How do you bind a surface that mixes positive charge, oily side chains and exposed loop backbone? This site on a DUF559 domain-containing protein from Bacteroidota has all three, and any polar group that a binder covers needs compensation for the water it loses. Our candidate is a 70-residue minibinder. Every structure and binding outcome here is computed rather than measured.

Target sequence: MEVDKDNMFLGANALIFRRAEELRNRMTQAEKELWEVLKNKKLGGNKFRRQHPILKFILDFYCHEAKLGIELDGNIHEIPGQEIYDKERTEVLNEFGITIIRFQNDDILNDIERVKLDILKELEK

Starting binder: RPPTAESLGLDDDSDVLNAVGAMEEHPELTAKEVVRRPAGDQDGESVENFSDDQVREAVRERYEEIRRRR

Each mutant is made from, and compared with, the parent sequence, meaning the best design so far.

## Glu25 to Gln

For the Glu25 to Gln mutant, we'd expect weaker binding than the parent sequence's. Glu25, in the binder's first helix, only grazes target Gly11, and the mutant cannot be placed reliably. So slight a contact doesn't explain the loss.

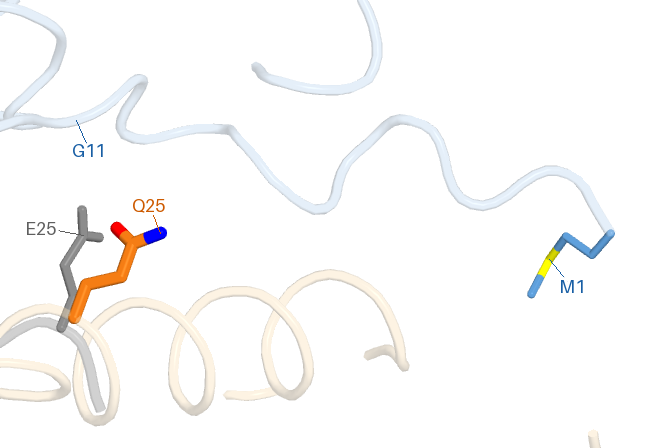
Glu25 to Gln near target Met1 and Gly11, with the old side chain gray, the new one orange and target residues blue. In every panel, a dashed line is a polar contact in that particular model; the text goes by what most predictions agree on, which may be fewer bonds.

## Val34 to Tyr, Asp43 to Asn

The predicted effect of Val34 to Tyr with Asp43 to Asn is a large reduction in binding. Val34, in the second helix, brushes target Phe17, while loop residue Asp43 forms a salt bridge with target Lys39 and hydrogen bonds with Asn40. No dependable pose emerges. Crowding or lost charge could be responsible, and neither mutation is kept.

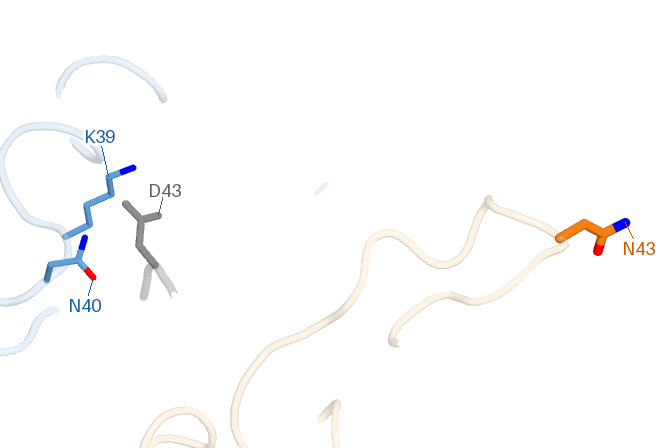
Asp43 to Asn, laid onto the parent's pose beside target Lys39 and Asn40.

## His26 to Leu, Arg37 to Phe, Asp43 to Glu

Modelling His26 to Leu, Arg37 to Phe and Asp43 to Glu suggests poorer binding. In the parent, loop residue His26 hydrogen bonds to the backbone of target Ala12, and Arg37, in the second helix, pairs with target Glu21. Leucine and phenylalanine side chains can do neither, but the mutant's placement is too uncertain to assign blame.

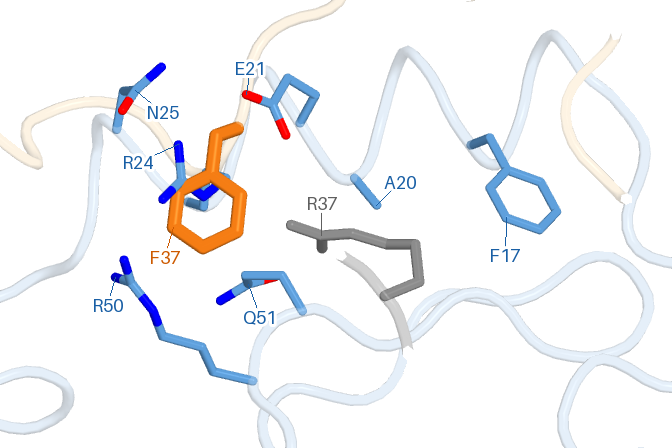
Arg37 to Phe, laid onto the parent's pose near target Phe17, Glu21 and Arg24.

## Ser14 to Glu, Arg37 to Asp, Pro38 to Phe

The model says that Ser14 to Glu, Arg37 to Asp and Pro38 to Phe together strengthen the interface. Arg37 sits close to the like charge of target Arg24. Asp37 instead forms salt bridges with target Arg24 and Arg49 and a hydrogen bond with His52. In the first helix, Glu14 turns a glancing contact with target His64 into a hydrogen bond, while Phe38, like the proline, rests against target Met8 and Phe9.

Better charge matching plausibly outweighs the loss of the Asp43 bridge to target Lys39, though no single mutation can take the credit. All three carry forward.

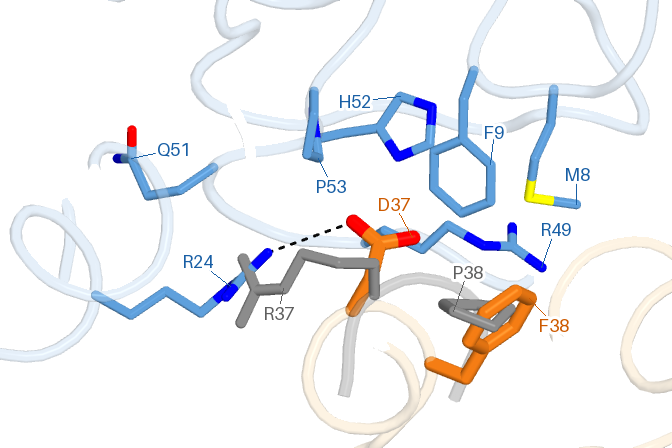
Arg37 to Asp and Pro38 to Phe among target Met8, Phe9, Arg24, Arg49 and His52.

## Gly9 to Glu, Asp37 to Glu

With Gly9 to Glu and Asp37 to Glu, we'd expect much weaker binding. The loop at position 9 loses its backbone hydrogen bond to target Lys47. Glu37 still pairs with target Arg24 but leaves Arg49 and His52 for Phe17 and Pro53. Side-chain length may matter as well as charge, although losing the flexible glycine could also hurt.

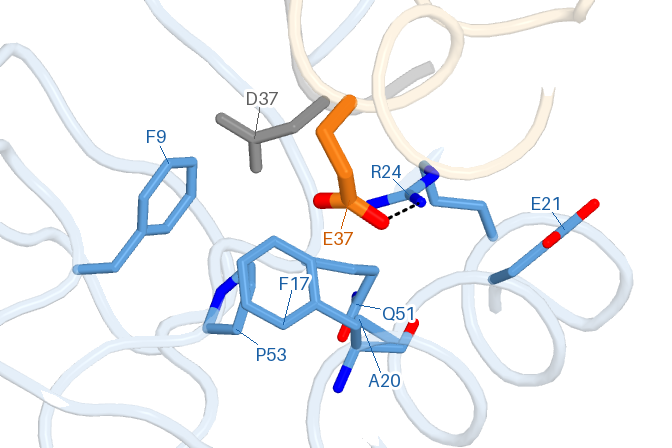
Asp37 to Glu near target Phe9, Phe17, Arg24 and Pro53.

## Asn18 to Tyr, His26 to Glu

The computed effect of Asn18 to Tyr plus His26 to Glu is a steep drop in binding. Asn18, in the first helix, hydrogen bonds to the target backbone at Met8, as His26 does at Ala12. The mutant finds no convincing pose. Tyrosine may be too bulky, and a charged glutamate cannot donate a hydrogen bond.

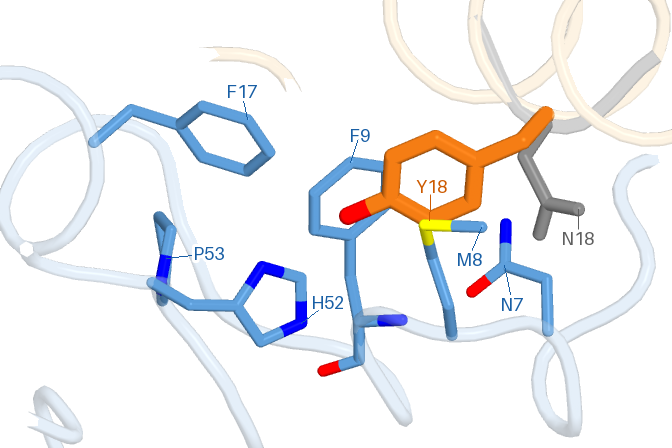
Asn18 to Tyr, laid onto the parent's pose near target Asn7, Met8 and Phe9.

## Asn18 to Gln

Modelling Asn18 to Gln suggests roughly unchanged binding. The longer amide keeps the contacts with target Asn7 and Met8 and also reaches the backbone of Asp6, while binder Glu14 loses its bond to target His64. Gains and losses may cancel, and the parent sequence stays.

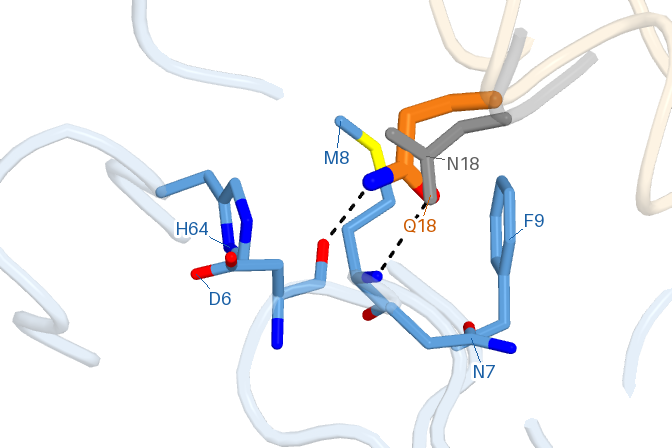
Asn18 to Gln beside target Asp6, Asn7, Met8 and His64.

## His26 to Asn

According to the model, His26 to Asn strengthens the interface. Asn26 preserves the hydrogen bond to target Ala12 and the packing against Asn13, and adds a bond to the backbone of target Ala14. A compact amide seems to fit this stretch of backbone better than the ring does. Asn26 joins the parent sequence.

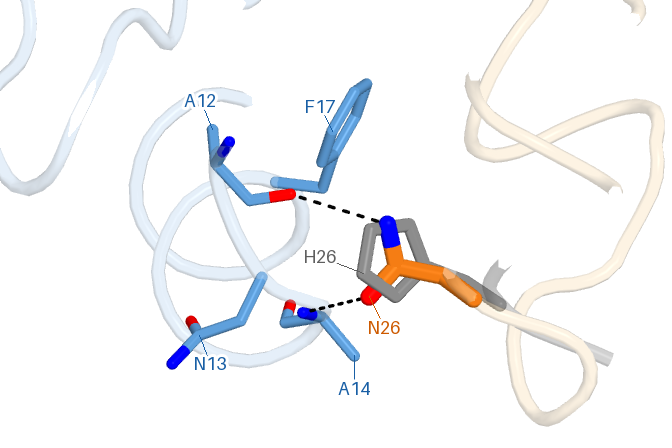
His26 to Asn beside target Ala12, Asn13, Ala14 and Phe17.

## Asn18 to Asp, Glu25 to Gln

For Asn18 to Asp with Glu25 to Gln, we'd expect stronger binding than the parent's. Asp18 keeps most of asparagine's contacts with target Asn7 and Met8, Gln25 still only skims target Gly11, and binder Asp15 loses a salt bridge to target Lys47. These contacts don't explain the gain. Glu25 to Gln alone fares worse in the starting design, so its partner or the changed background probably matters. Both mutations are kept.

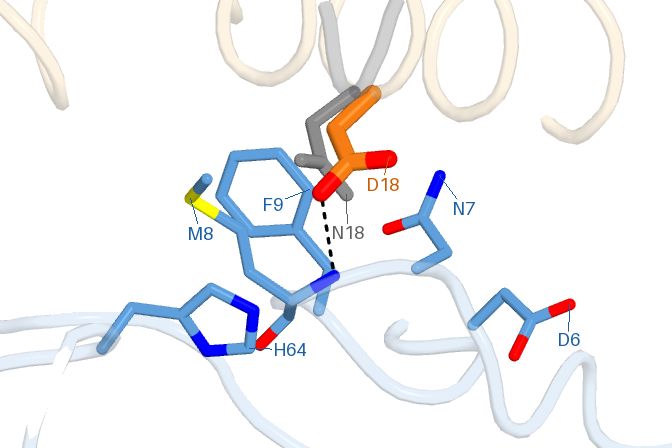
Asn18 to Asp near target Asp6, Asn7, Met8 and Phe9.

## Ala22 to Tyr

The predicted effect of Ala22 to Tyr is a large loss of binding. Ala22, in the first helix, nestles against target Phe9 and Phe17. Tyrosine keeps those neighbours and reaches target Asn7 and Ala12, but binder Asp18 loses its hydrogen bonds to target Asn7 and Met8. The ring may wedge apart a junction where a methyl group fits.

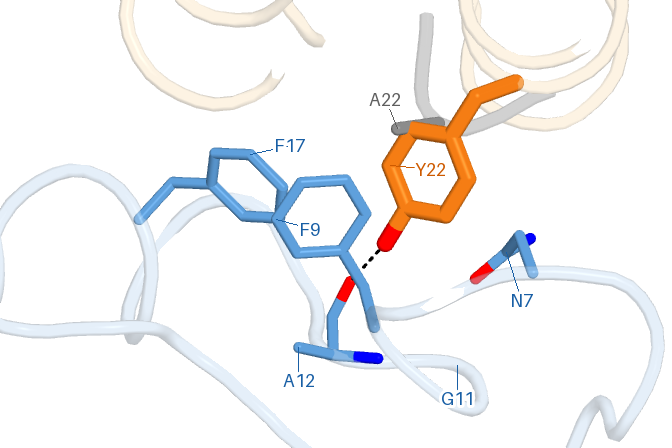
Ala22 to Tyr among target Asn7, Phe9, Ala12 and Phe17.

## Ala39 to Phe

Modelling Ala39 to Phe points to poorer binding. This loop alanine lightly touches target Trp35, whereas phenylalanine finds no lasting partner. Neighbouring Phe38 also loses its backbone hydrogen bond to target Lys47, so the added bulk may unsettle the loop.

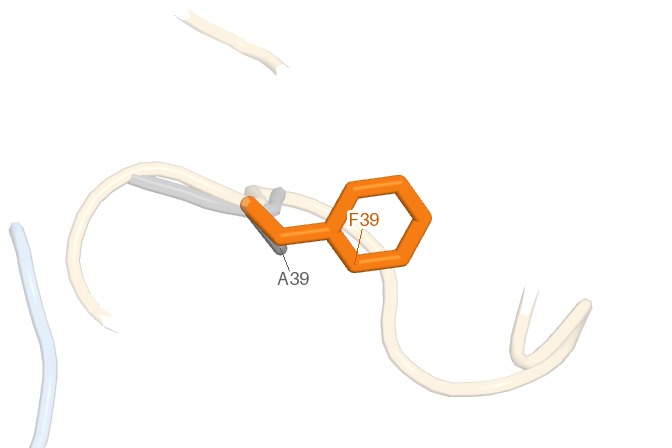
Ala39 to Phe, with no target residue close enough to draw.

## Glu33 to Ile, Asp37 to Tyr, Ala39 to Lys

The model says Glu33 to Ile, Asp37 to Tyr and Ala39 to Lys greatly weaken the interface. In the second helix, Ile33 gives up the salt bridge with target Arg18, and Tyr37 those with target Arg24 and Arg49, though both now touch target Phe17. Lys39 makes no stable contact, and the binder shifts. The extra packing appears to be a poor trade for charge pairing.

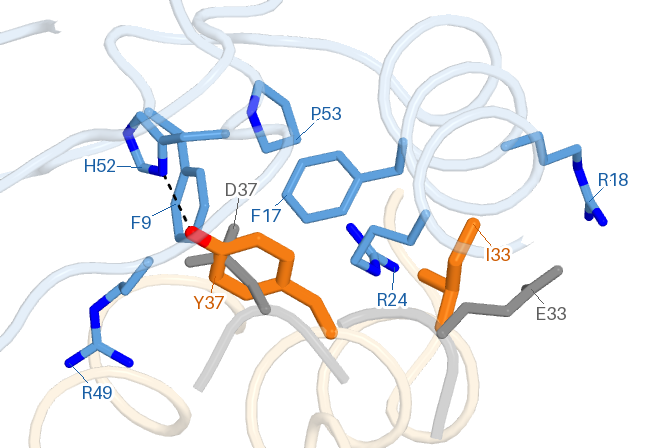
Asp37 to Tyr and Glu33 to Ile near target Phe17, Arg18, Arg24 and Arg49.

## Gly40 to Ala

For Gly40 to Ala, we'd expect binding on par with the parent's. Either loop residue makes only passing contact with target Trp35 and Asn40. There seems to be room for a methyl group but little for it to do, and Gly40 stays.

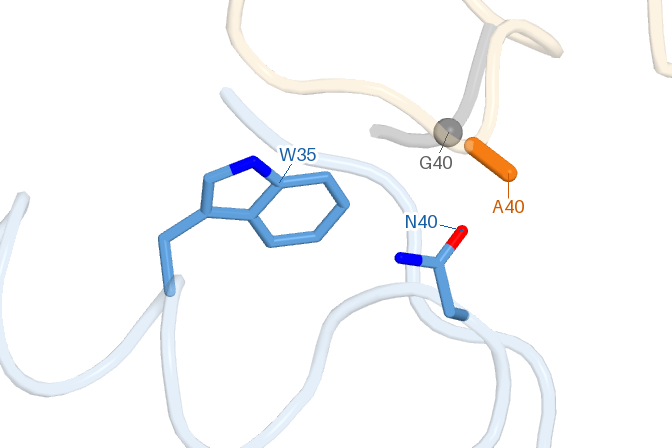
Gly40 to Ala beside target Trp35 and Asn40.

## Phe38 to Asp

The computed effect of Phe38 to Asp is a sharp reduction in binding. At the end of the second helix, Phe38 covers target Met8, Phe9 and Arg49. Aspartate gains a salt bridge with that arginine but abandons the hydrophobic pair, and binder Asp37 loses its own bridge to it. The adjacent acids may be competing for one partner while leaving an oily patch bare.

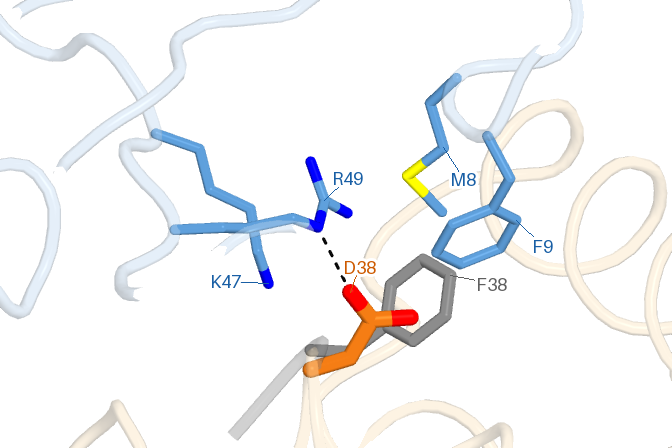
Phe38 to Asp among target Met8, Phe9, Lys47 and Arg49.

## Gln25 to Ser, Asp37 to Met

Modelling Gln25 to Ser with Asp37 to Met suggests far poorer binding. Ser25 stays peripheral, now near target Asn7. Met37 leans on target Phe17 and cannot form aspartate's salt bridges. The binder moves, pulling its Gly9 and Asp11 out of their bonds with target Lys47. The missing charge is the likelier cause, though it isn't isolated here.

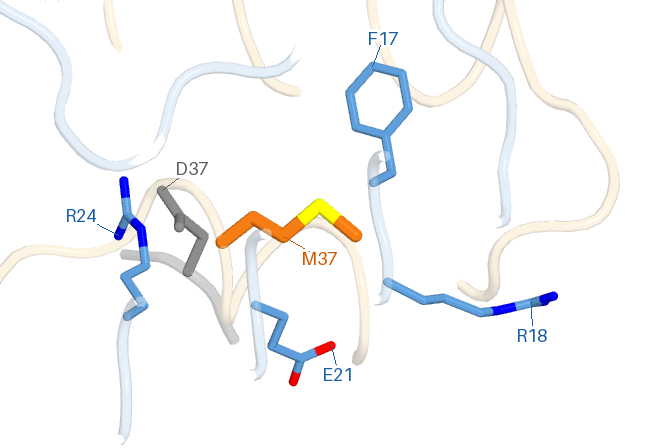
Asp37 to Met near target Phe17 and Arg24, with the parent laid onto the new pose.

## Asp18 to Phe, Gly40 to Met, Asp41 to Tyr

In the model, Asp18 to Phe, Gly40 to Met and Asp41 to Tyr severely weaken the interface. Phe18 swaps hydrogen bonds with the target loop for packing that extends to target Phe9, Arg49 and His52. Met40 has no consistent partner, and Tyr41 lies against target Arg50 instead of bonding to Asn40. The pose changes, perhaps to make room, and binder Asp11 loses its bridges to target Lys41 and Lys47.

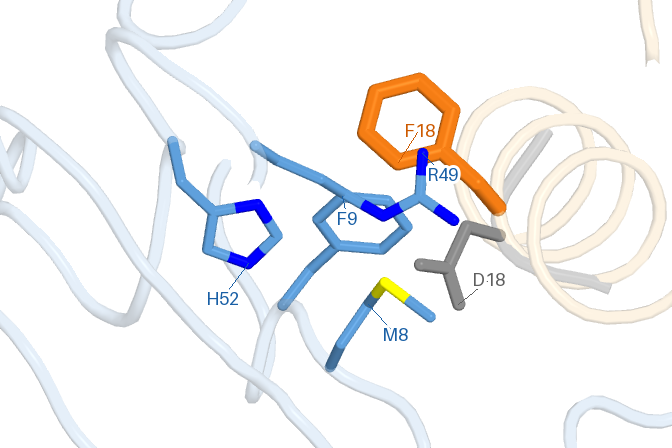
Asp18 to Phe near target Met8, Phe9, Arg49 and His52, with the parent laid onto the new pose.

## Asp37 to Phe

For Asp37 to Phe alone, we'd expect much weaker binding. The ring contacts target Phe17, Arg24, His52 and Pro53, but the salt bridges to target Arg24 and Arg49 and the hydrogen bond to His52 disappear, and the binder shifts. With no other mutation involved, this is the clearest sign that packing cannot replace the short acid here.

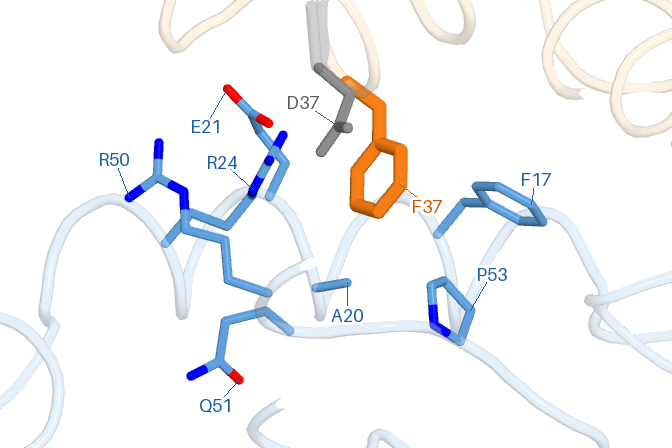
Asp37 to Phe near target Phe17, Arg24 and Pro53, with the parent laid onto the new pose.

## What this target wants

The best design carries Ser14 to Glu, Asn18 to Asp, Glu25 to Gln, His26 to Asn, Arg37 to Asp and Pro38 to Phe. It is predicted to bind far better than the starting binder, with a confidently modelled interface.

Final binder: RPPTAESLGLDDDEDVLDAVGAMEQNPELTAKEVVRDFAGDQDGESVENFSDDQVREAVRERYEEIRRRR

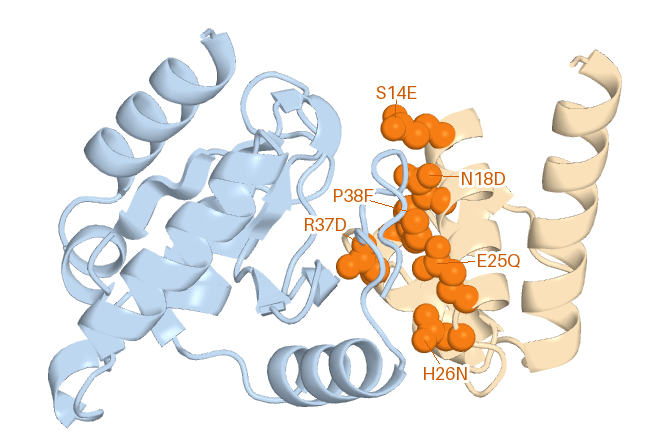
The final complex, with the target pale blue, the binder pale orange and side chains that differ from the start as orange spheres.

The predictions favor a short acid at binder position 37, facing target Arg24, Arg49 and His52, next to a hydrophobic residue at 38 that covers target Met8 and Phe9. Along the target's exposed backbone, they favor modest polar side chains: asparagine at 26, and aspartate or an amide at 18. Position 22 does better small. In the final model, binder Asp11, Asp15 and Glu33 supply further salt bridges, though none is tested alone.

The predictions argue against aromatic bulk at 18, 22 and 39, an acid at 38, and longer or oily replacements for Asp37, with the caveat that some of this evidence comes from combined mutations. Several poorer mutants gain contacts at the mutated position while losing them elsewhere, so judge each mutation across the whole interface.